Scientist: The target is large ribosomal subunit protein eL20 from the Asgard group: MSSKIWRASGAYTKKKRTFTFSRELLGEKEAHIREKILSELGSRHRVKRKEISITEIKEIKPEEVTDLDLRKVLGLETEF

The starting antibody Fv, numbered sequentially along its heavy (H:) and light (L:) chains, is: VH: EVTLKESGPALVKPTQTLTLTCTFSGFSLSTAGVAVGWIRQPPGKALEWLANIDDEDDKYYNPSLKNRLTISKDTSKNQVVLTMTNMDPVDTATYYCARDYNAKFSVWGQGTMVTVSS VL: DIQMTQSPSSLSASVGDRVTITCLASEDIGLALAWYQQKPGKAPKLLIYAPNKLDSGVPSRFSGSGSGTDYTLTISSLQPEDFATYYCQQSLGNLVTFGGGTKVEIK

Predicted structure:
């Protein structure tokens, strides 16, 4: 019923520079998170899927969430 | 339980083509993000990556060996095949296959020793 | 083509010693680094990935750190079963390179 909370991280190369990413997302399955990450990086940064190295996709607890927009969605108190 | 096992000849003559098969169980190469890779290790020397093949049939090769390597899969048989041409005595090594997921080789086969000599 | 320079190539240490092994990448590899342990006659075993996450069942005396081009594996208190060769591995862009290995011998 309810989506799980995930953190996905990794790296990609664009124009000979290396960029890292860490995203916190809602989703039901790891495969859905993987596809969402690959699609977003491809669309937003124009990086080919084969240029993306996902190093971890892990389910996390609500108290581990750091993304401010996601904390609001989950009803967590935001601190300054 | 995830397992992988390498099979192929133990002895190959110089110039011949080596064909190795990795047979695995406990996972599917149709699963998003999964790959199978080949790594070799000459006796007493470091690990050397050879090739990967993933769920989308994308193939990745060690650039220094790319001309000599072909990797393929048969998802229905849970097999990955590596072909390496023009074998030489320096290619004598233990050859491993391993499951790659999220940029790491989490499960390895036991390896198979291939000797290249006259 | 990313090269991994691993040092030292070998070391000897006593049980209980703190051991540090270094890998240097020729380019920024971000989070795409893993460490493996290999005992004689056995296949390598994953220890650490991403570069500071322990694989399931790995003792907490093992830790990884680093970013960019510089990475370390630390064994906080060496045990007799830690006699092995250790390898780092980068996998940026789905191309893989291993370091040259570090043989750890226990006195």
């Amino acid at each position: 019923m309810s989506s799980k909370i995930w953190r996905a991280s990794g790296a990609y190369t664009k124009k000979k520079r290396t960029f890292t990413f860490s995203r916190e997302l809602l989703g039901e399955k790891e495969a859905h998170i993987r596809e969402k990450i690959l699609s977003e990086l491809g669309s937003r940064h124009r990086v080919k899927r084969k240029e993306i190295s996902i190093t971890e996709i892990k389910e996390i607890k609500p108290e581990e969430v750091t993304d401010l927009d996601l904390r609001k969605v989950l009803g967590l108190e935001t601190e300054f | 339980e995830v397992t992988l096992k390498e099979s192929g000849p133990a002895l190959v003559k110089p110039t011949q083509t080596l064909t190795l098969t990795c047979t695995f169980s406990g996972f599917s190469l149709s699963t998003a993000g999964v790959a199978v890779g080949w790594i070799r290790q000459p006796p007493g020397k470091a690990l050397e990556w050879l090739a990967n093949i993933d769920d989308e049939d994308d193939k990745y090769y060690n650039p220094s060996l790319k001309n000599r390597l072909t990797i393929s899969k048969d998802t229905s048989k849970n097999q990955v095949v590596l072909t390496m041409t023009n074998m030489d005595p320096v290619d004598t090594a233990t050859y491993y296959c391993a499951r790659d997921y999220n940029a790491k080789f989490s499960v390895w086969g036991q390896g198979t020793m291939v000797t290249v000599s006259s | 083509d990313i090269q991994m320079t691993q040092s030292p190539s070998s070391l000897s240490a006593s049980v209980g010693d703190r051991v540090t092994i270094t890998c240097l990448a020729s380019e920024d590899i971000g989070l795409a680094l893993a460490w493996y342990q290999q005992k004689p006659g056995k296949a390598p075993k994953l220890l650490i990935y991403a570069p500071n996450k322990l694989d399931s069942g790995v003792p907490s005396r093992f830790s990884g750190s680093g970013s960019g081009t510089d990475y370390t594996l630390t064994i906080s208190s060496l045990q007799p079963e830690d006699f092995a060769t250790y390898y780092c591995q980068q996998s940026l862009g789905n191309l893989v390179t291993f370091g040259g290995g570090t043989k750890v011998e226990i006195k």

Colleague: All structures and outcomes here come from prediction, not measurement.

Scientist: What happens with H:N102I and L:I29N?

Colleague: The pair is predicted to be very damaging. H:Asn102 hydrogen-bonds to target Arg34, which an isoleucine side chain cannot do, while L:Ile29 grazes target Ala11 and Thr18. The variant has no reliable placement, so the starting design remains the current lead.

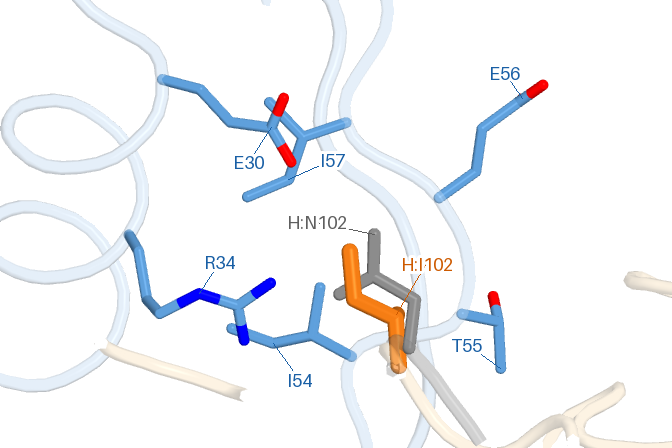
H:N102I is overlaid on the earlier pose near target Arg34 and Thr55, with the old side chain gray, the new orange and target residues blue. Here and below, any dashes link polar atoms that lie close in one sampled model; the text follows the consensus of the predictions, so the two can differ.

Scientist: And H:Y101F, H:N102G and L:D28E?

Colleague: The calculation strongly disfavors them. The heavy-chain mutations remove groups that hydrogen-bond to target Glu30 and Arg34. That may explain the uncertain docking, although L:Asp28, against target Thr18, changes too.

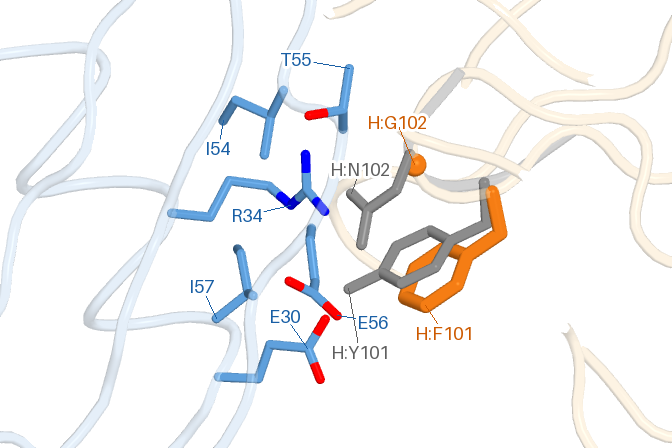
H:N102G and H:Y101F are overlaid near target Glu30 and Arg34.

Scientist: What about H:Y60F with L:D28W?

Colleague: This variant is predicted to bind far more weakly. H:Tyr60 rests against target Lys50, and the L:Asp28 backbone hydrogen-bonds to target Thr18. Bulky tryptophan might disturb that loop, but no dependable structure emerges to show it.

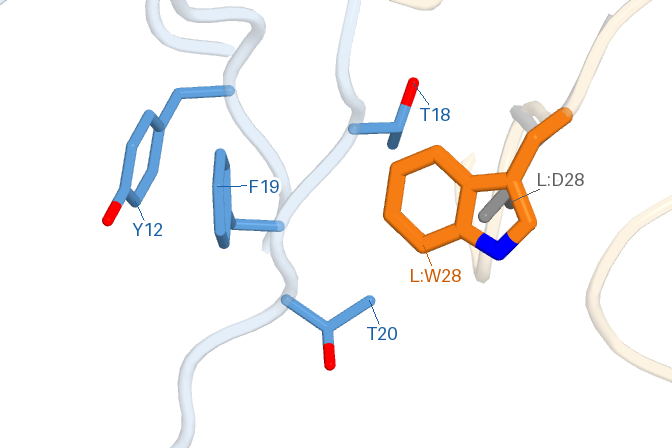
L:D28W is overlaid near target Thr18 and Thr20.

Scientist: How do H:Y101E, L:L92T and L:G93Y fare?

Colleague: They are predicted to destabilize the complex severely, leaving its geometry unresolved. Glutamate could repel target Glu30, threonine shortens the side chain meeting target Ala11 and Thr18, and tyrosine replaces a glycine whose backbone bonds to target Ser53. Any could contribute.

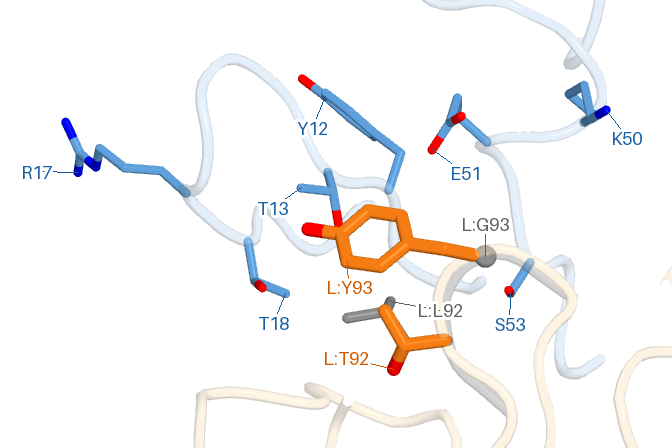
L:G93Y and L:L92T are overlaid near target Thr18 and Ser53.

Scientist: And L:G30H with L:N94Y?

Colleague: Binding is predicted to be greatly impaired. L:Gly30 skims target Ala11, Thr18 and Thr20, and L:Asn94 hydrogen-bonds to the backbone of target Lys50. The rings may fit poorly, though their contacts cannot be assigned.

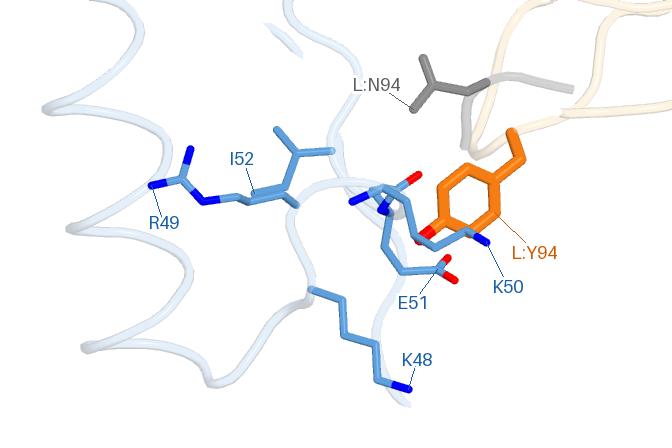
L:N94Y is overlaid near target Lys50 and Ile52.

Scientist: What comes of H:Y60E, L:D28T and L:L31H?

Colleague: They are heavily disfavored by the calculation. The original residues touch target Lys50, Thr18, Gly10 and Thr20. Glutamate near lysine might seem attractive, but the combination yields no trustworthy arrangement, and the cause is unclear.

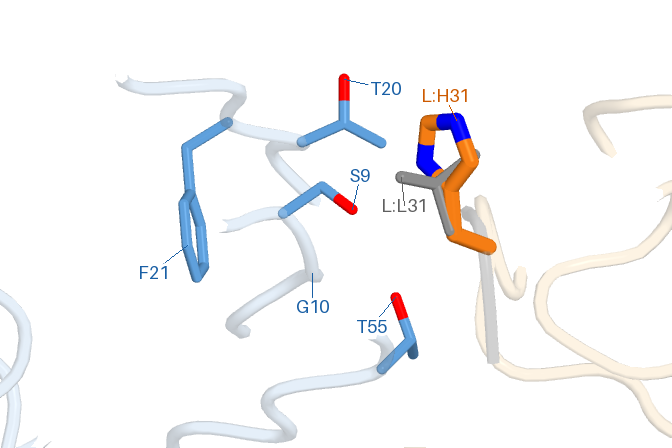
L:L31H is overlaid near target Gly10 and Thr20.

Scientist: What about H:A103Q, H:K104R and L:N94H?

Colleague: These are predicted to improve binding, and all three enter the current lead. H:Gln103 reaches target Ser53 as well as Thr55, which alanine already touches. H:Arg104 hydrogen-bonds to the backbone of target Thr55, a residue lysine only brushes. L:His94 lies against target Lys50 and bonds to the target backbone at Ile52 instead of Lys50.

These gains apparently outweigh the lost contacts of H:Asn102, L:Tyr49 and L:Ser91 with target Ile54, Glu56 and Ser53, respectively. Polar side chains plausibly suit this strand's available backbone groups, but no single mutation can take the credit.

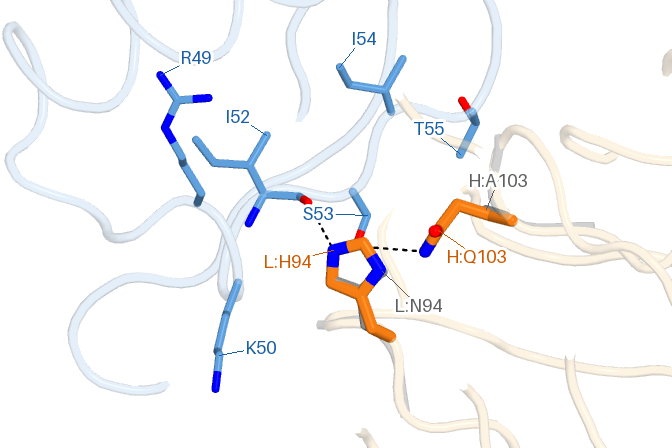
L:N94H and H:A103Q appear with target Lys50, Ile52, Ser53 and Thr55.

Scientist: And H:Y60Q, H:N102F and L:A50V?

Colleague: Predicted binding is much weaker than the current lead's. Phenylalanine cannot reproduce the H:Asn102 hydrogen bond to target Arg34, glutamine removes the ring beside target Lys50, and valine adds bulk near target Thr55. Without a credible pose, these remain possible causes.

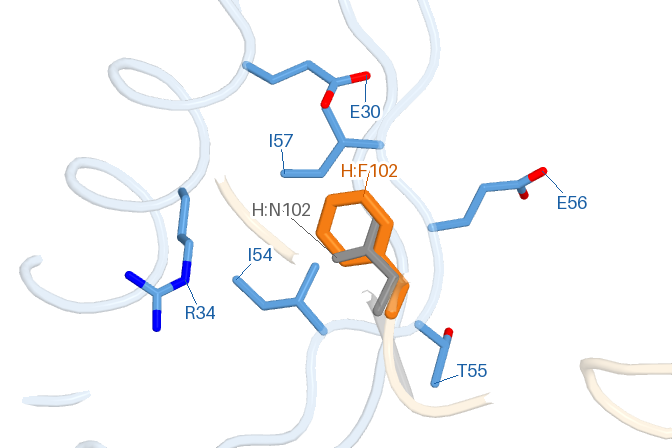
H:N102F appears with target Arg34 and Thr55.

Scientist: How about H:A32Y, L:A32S and L:H94E?

Colleague: That set is predicted to be highly damaging, with no settled binding mode. H:Ala32 lightly contacts target Ala31 and Arg34, so tyrosine might crowd that helix. L:Ala32 just reaches target Thr55, and replacing L:His94 may sacrifice its bond to target Ile52.

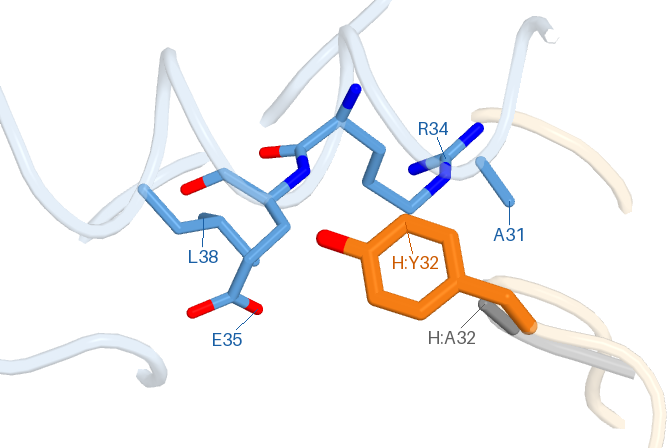
H:A32Y is overlaid near target Ala31 and Arg34.

Scientist: What do L:G93K and L:H94G do?

Colleague: They are predicted to impair binding. L:Lys93 keeps the backbone bond to target Ser53 and adds contact with target Thr13. L:Gly94, however, loses histidine's hold on target Lys50 and Ile52, which seems the likelier cause.

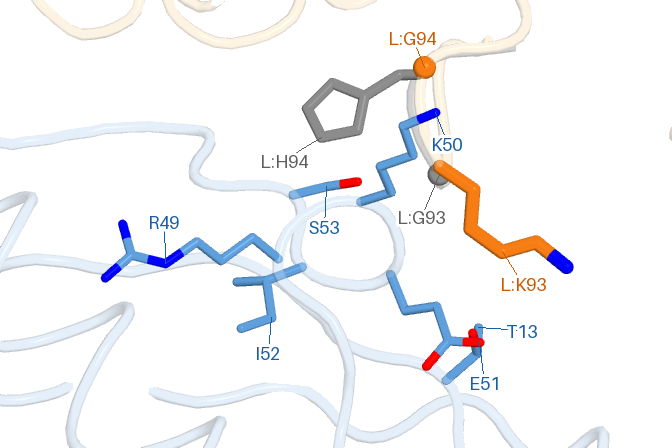
L:G93K and L:H94G appear with target Thr13, Lys50, Ile52 and Ser53.

Scientist: And L:A32V with L:N52D?

Colleague: This variant is predicted to bind far more tightly and becomes the current lead. Where alanine scarcely meets target Thr55, L:Val32 nestles against both Ser53 and Thr55, suggesting that its branched side chain fills space over the strand. L:Lys53 also picks up contact with target Glu56, as in the starting design. Neither L:Asn52 nor L:Asp52 steadily touches the target, but an indirect contribution remains possible.

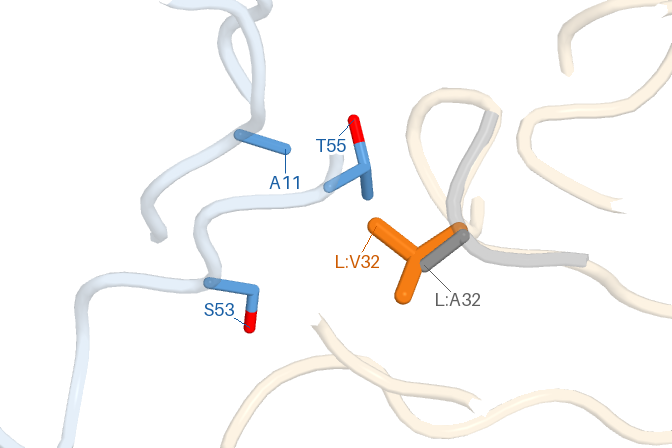
L:A32V appears with target Ala11, Ser53 and Thr55.

Scientist: What about H:R104Y and L:G30I?

Colleague: The prediction is a greatly destabilized complex of uncertain geometry. Tyrosine may forfeit arginine's bond to the backbone of target Thr55, while isoleucine could strain the loop where glycine passes target Thr18 and Thr20.

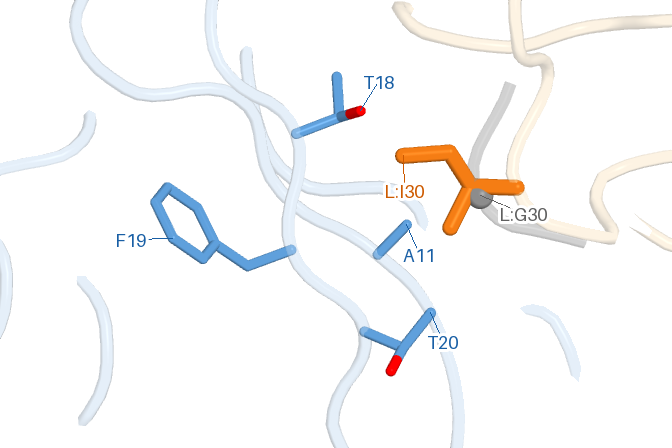
L:G30I appears with target Ala11, Thr18 and Thr20.

Scientist: How do H:Y101K and H:Q103A fare?

Colleague: They are predicted to be tolerated, with about the same outcome, so the current lead stays. H:Tyr101 hydrogen-bonds to target Glu30 and Arg34; lysine instead forms a salt bridge with Glu30 but sits near the like-charged Arg34. H:Ala103 gives up close contact with target Ser53 and Thr55, while H:Asp58 and H:Asn102 gain contact with target Lys50 and Ile54, respectively. Gains and losses may cancel.

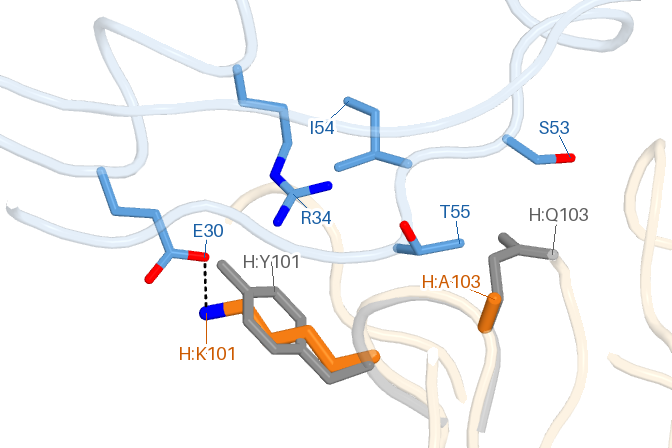
H:Y101K and H:Q103A appear with target Glu30, Arg34, Ser53 and Thr55.

Scientist: And H:Y101E, H:Q103H and L:G30F?

Colleague: The calculation disfavors them sharply. H:Glu101 trades tyrosine's hydrogen bonds for probable repulsion from target Glu30. H:His103 keeps contact with target Ser53 but loses Thr55. L:Phe30 leans on target Thr18 and Thr20, yet L:Asp28 loses the former and L:Leu31 the latter, as though the ring displaces its neighbors.

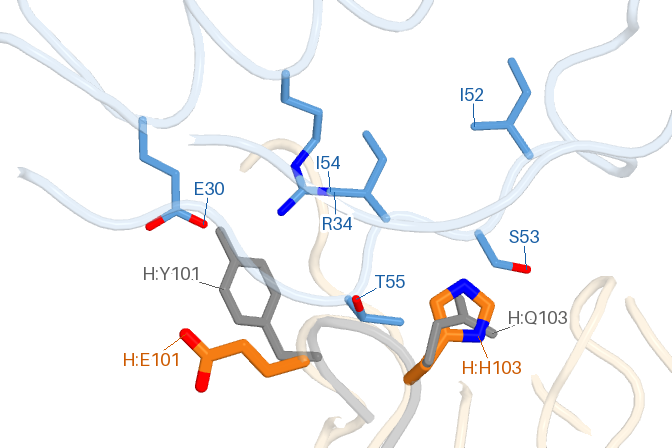
H:Q103H and H:Y101E appear with target Glu30, Arg34 and Ser53.

Scientist: What happens with H:Y60Q and L:H94Y?

Colleague: Much weaker binding is predicted, and the antibody cannot be placed reliably. Both original rings touch target Lys50, and L:His94 also bonds to the backbone of target Ile52. The longer tyrosine may miss that geometry, though losing H:Tyr60 could matter equally.

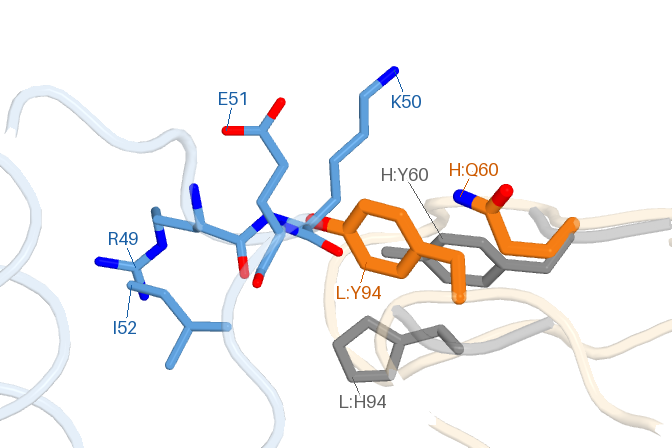
L:H94Y and H:Y60Q are overlaid near target Lys50 and Ile52.

Scientist: Which design comes out best overall?

Colleague: The one carrying H:A103Q, H:K104R, L:A32V, L:N52D and L:N94H, predicted to bind far more tightly than the start: VH: EVTLKESGPALVKPTQTLTLTCTFSGFSLSTAGVAVGWIRQPPGKALEWLANIDDEDDKYYNPSLKNRLTISKDTSKNQVVLTMTNMDPVDTATYYCARDYNQRFSVWGQGTMVTVSS VL: DIQMTQSPSSLSASVGDRVTITCLASEDIGLVLAWYQQKPGKAPKLLIYAPDKLDSGVPSRFSGSGSGTDYTLTISSLQPEDFATYYCQQSLGHLVTFGGGTKVEIK

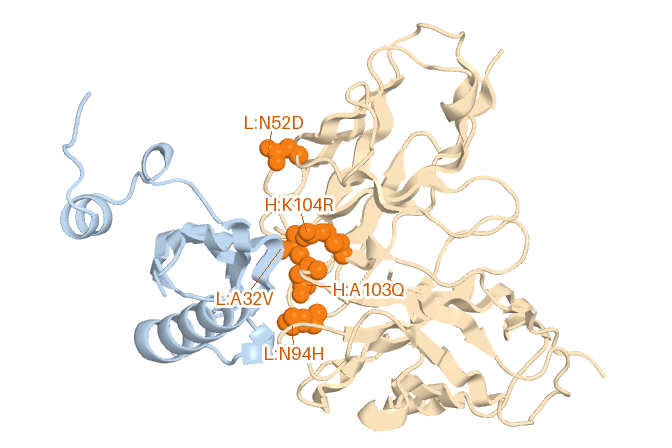
The whole final complex shows the target in pale blue, the binder in pale orange and the mutated side chains as orange spheres.

Scientist: So what does this target want from a binder?

Colleague: The predictions favor close engagement of the target strand from Ile52 to Glu56: hydrogen bonds to its backbone from L:His94 and H:Arg104, a bond from the L:Gly93 backbone to Ser53, and packing from compact L:Val32 and longer H:Gln103. At target Glu30 and Arg34, they favor hydrogen-bonding side chains such as H:Tyr101 and H:Asn102, with H:Lys101 tolerated in one combination. Around these, H:Tyr60 meets target Lys50, H:Glu56 forms a salt bridge with target Arg49, and L:Asp28, L:Leu31 and L:Leu92 cover the target's Thr13, Thr18 and Thr20 patch.

They disfavor negative charge beside target Glu30, bulk in place of L:Gly30, tyrosine, glutamate or glycine in place of L:His94, and the tested replacements of H:Tyr60, H:Asn102 and L:Asp28. Because every variant combines mutations, each of these preferences is an inference.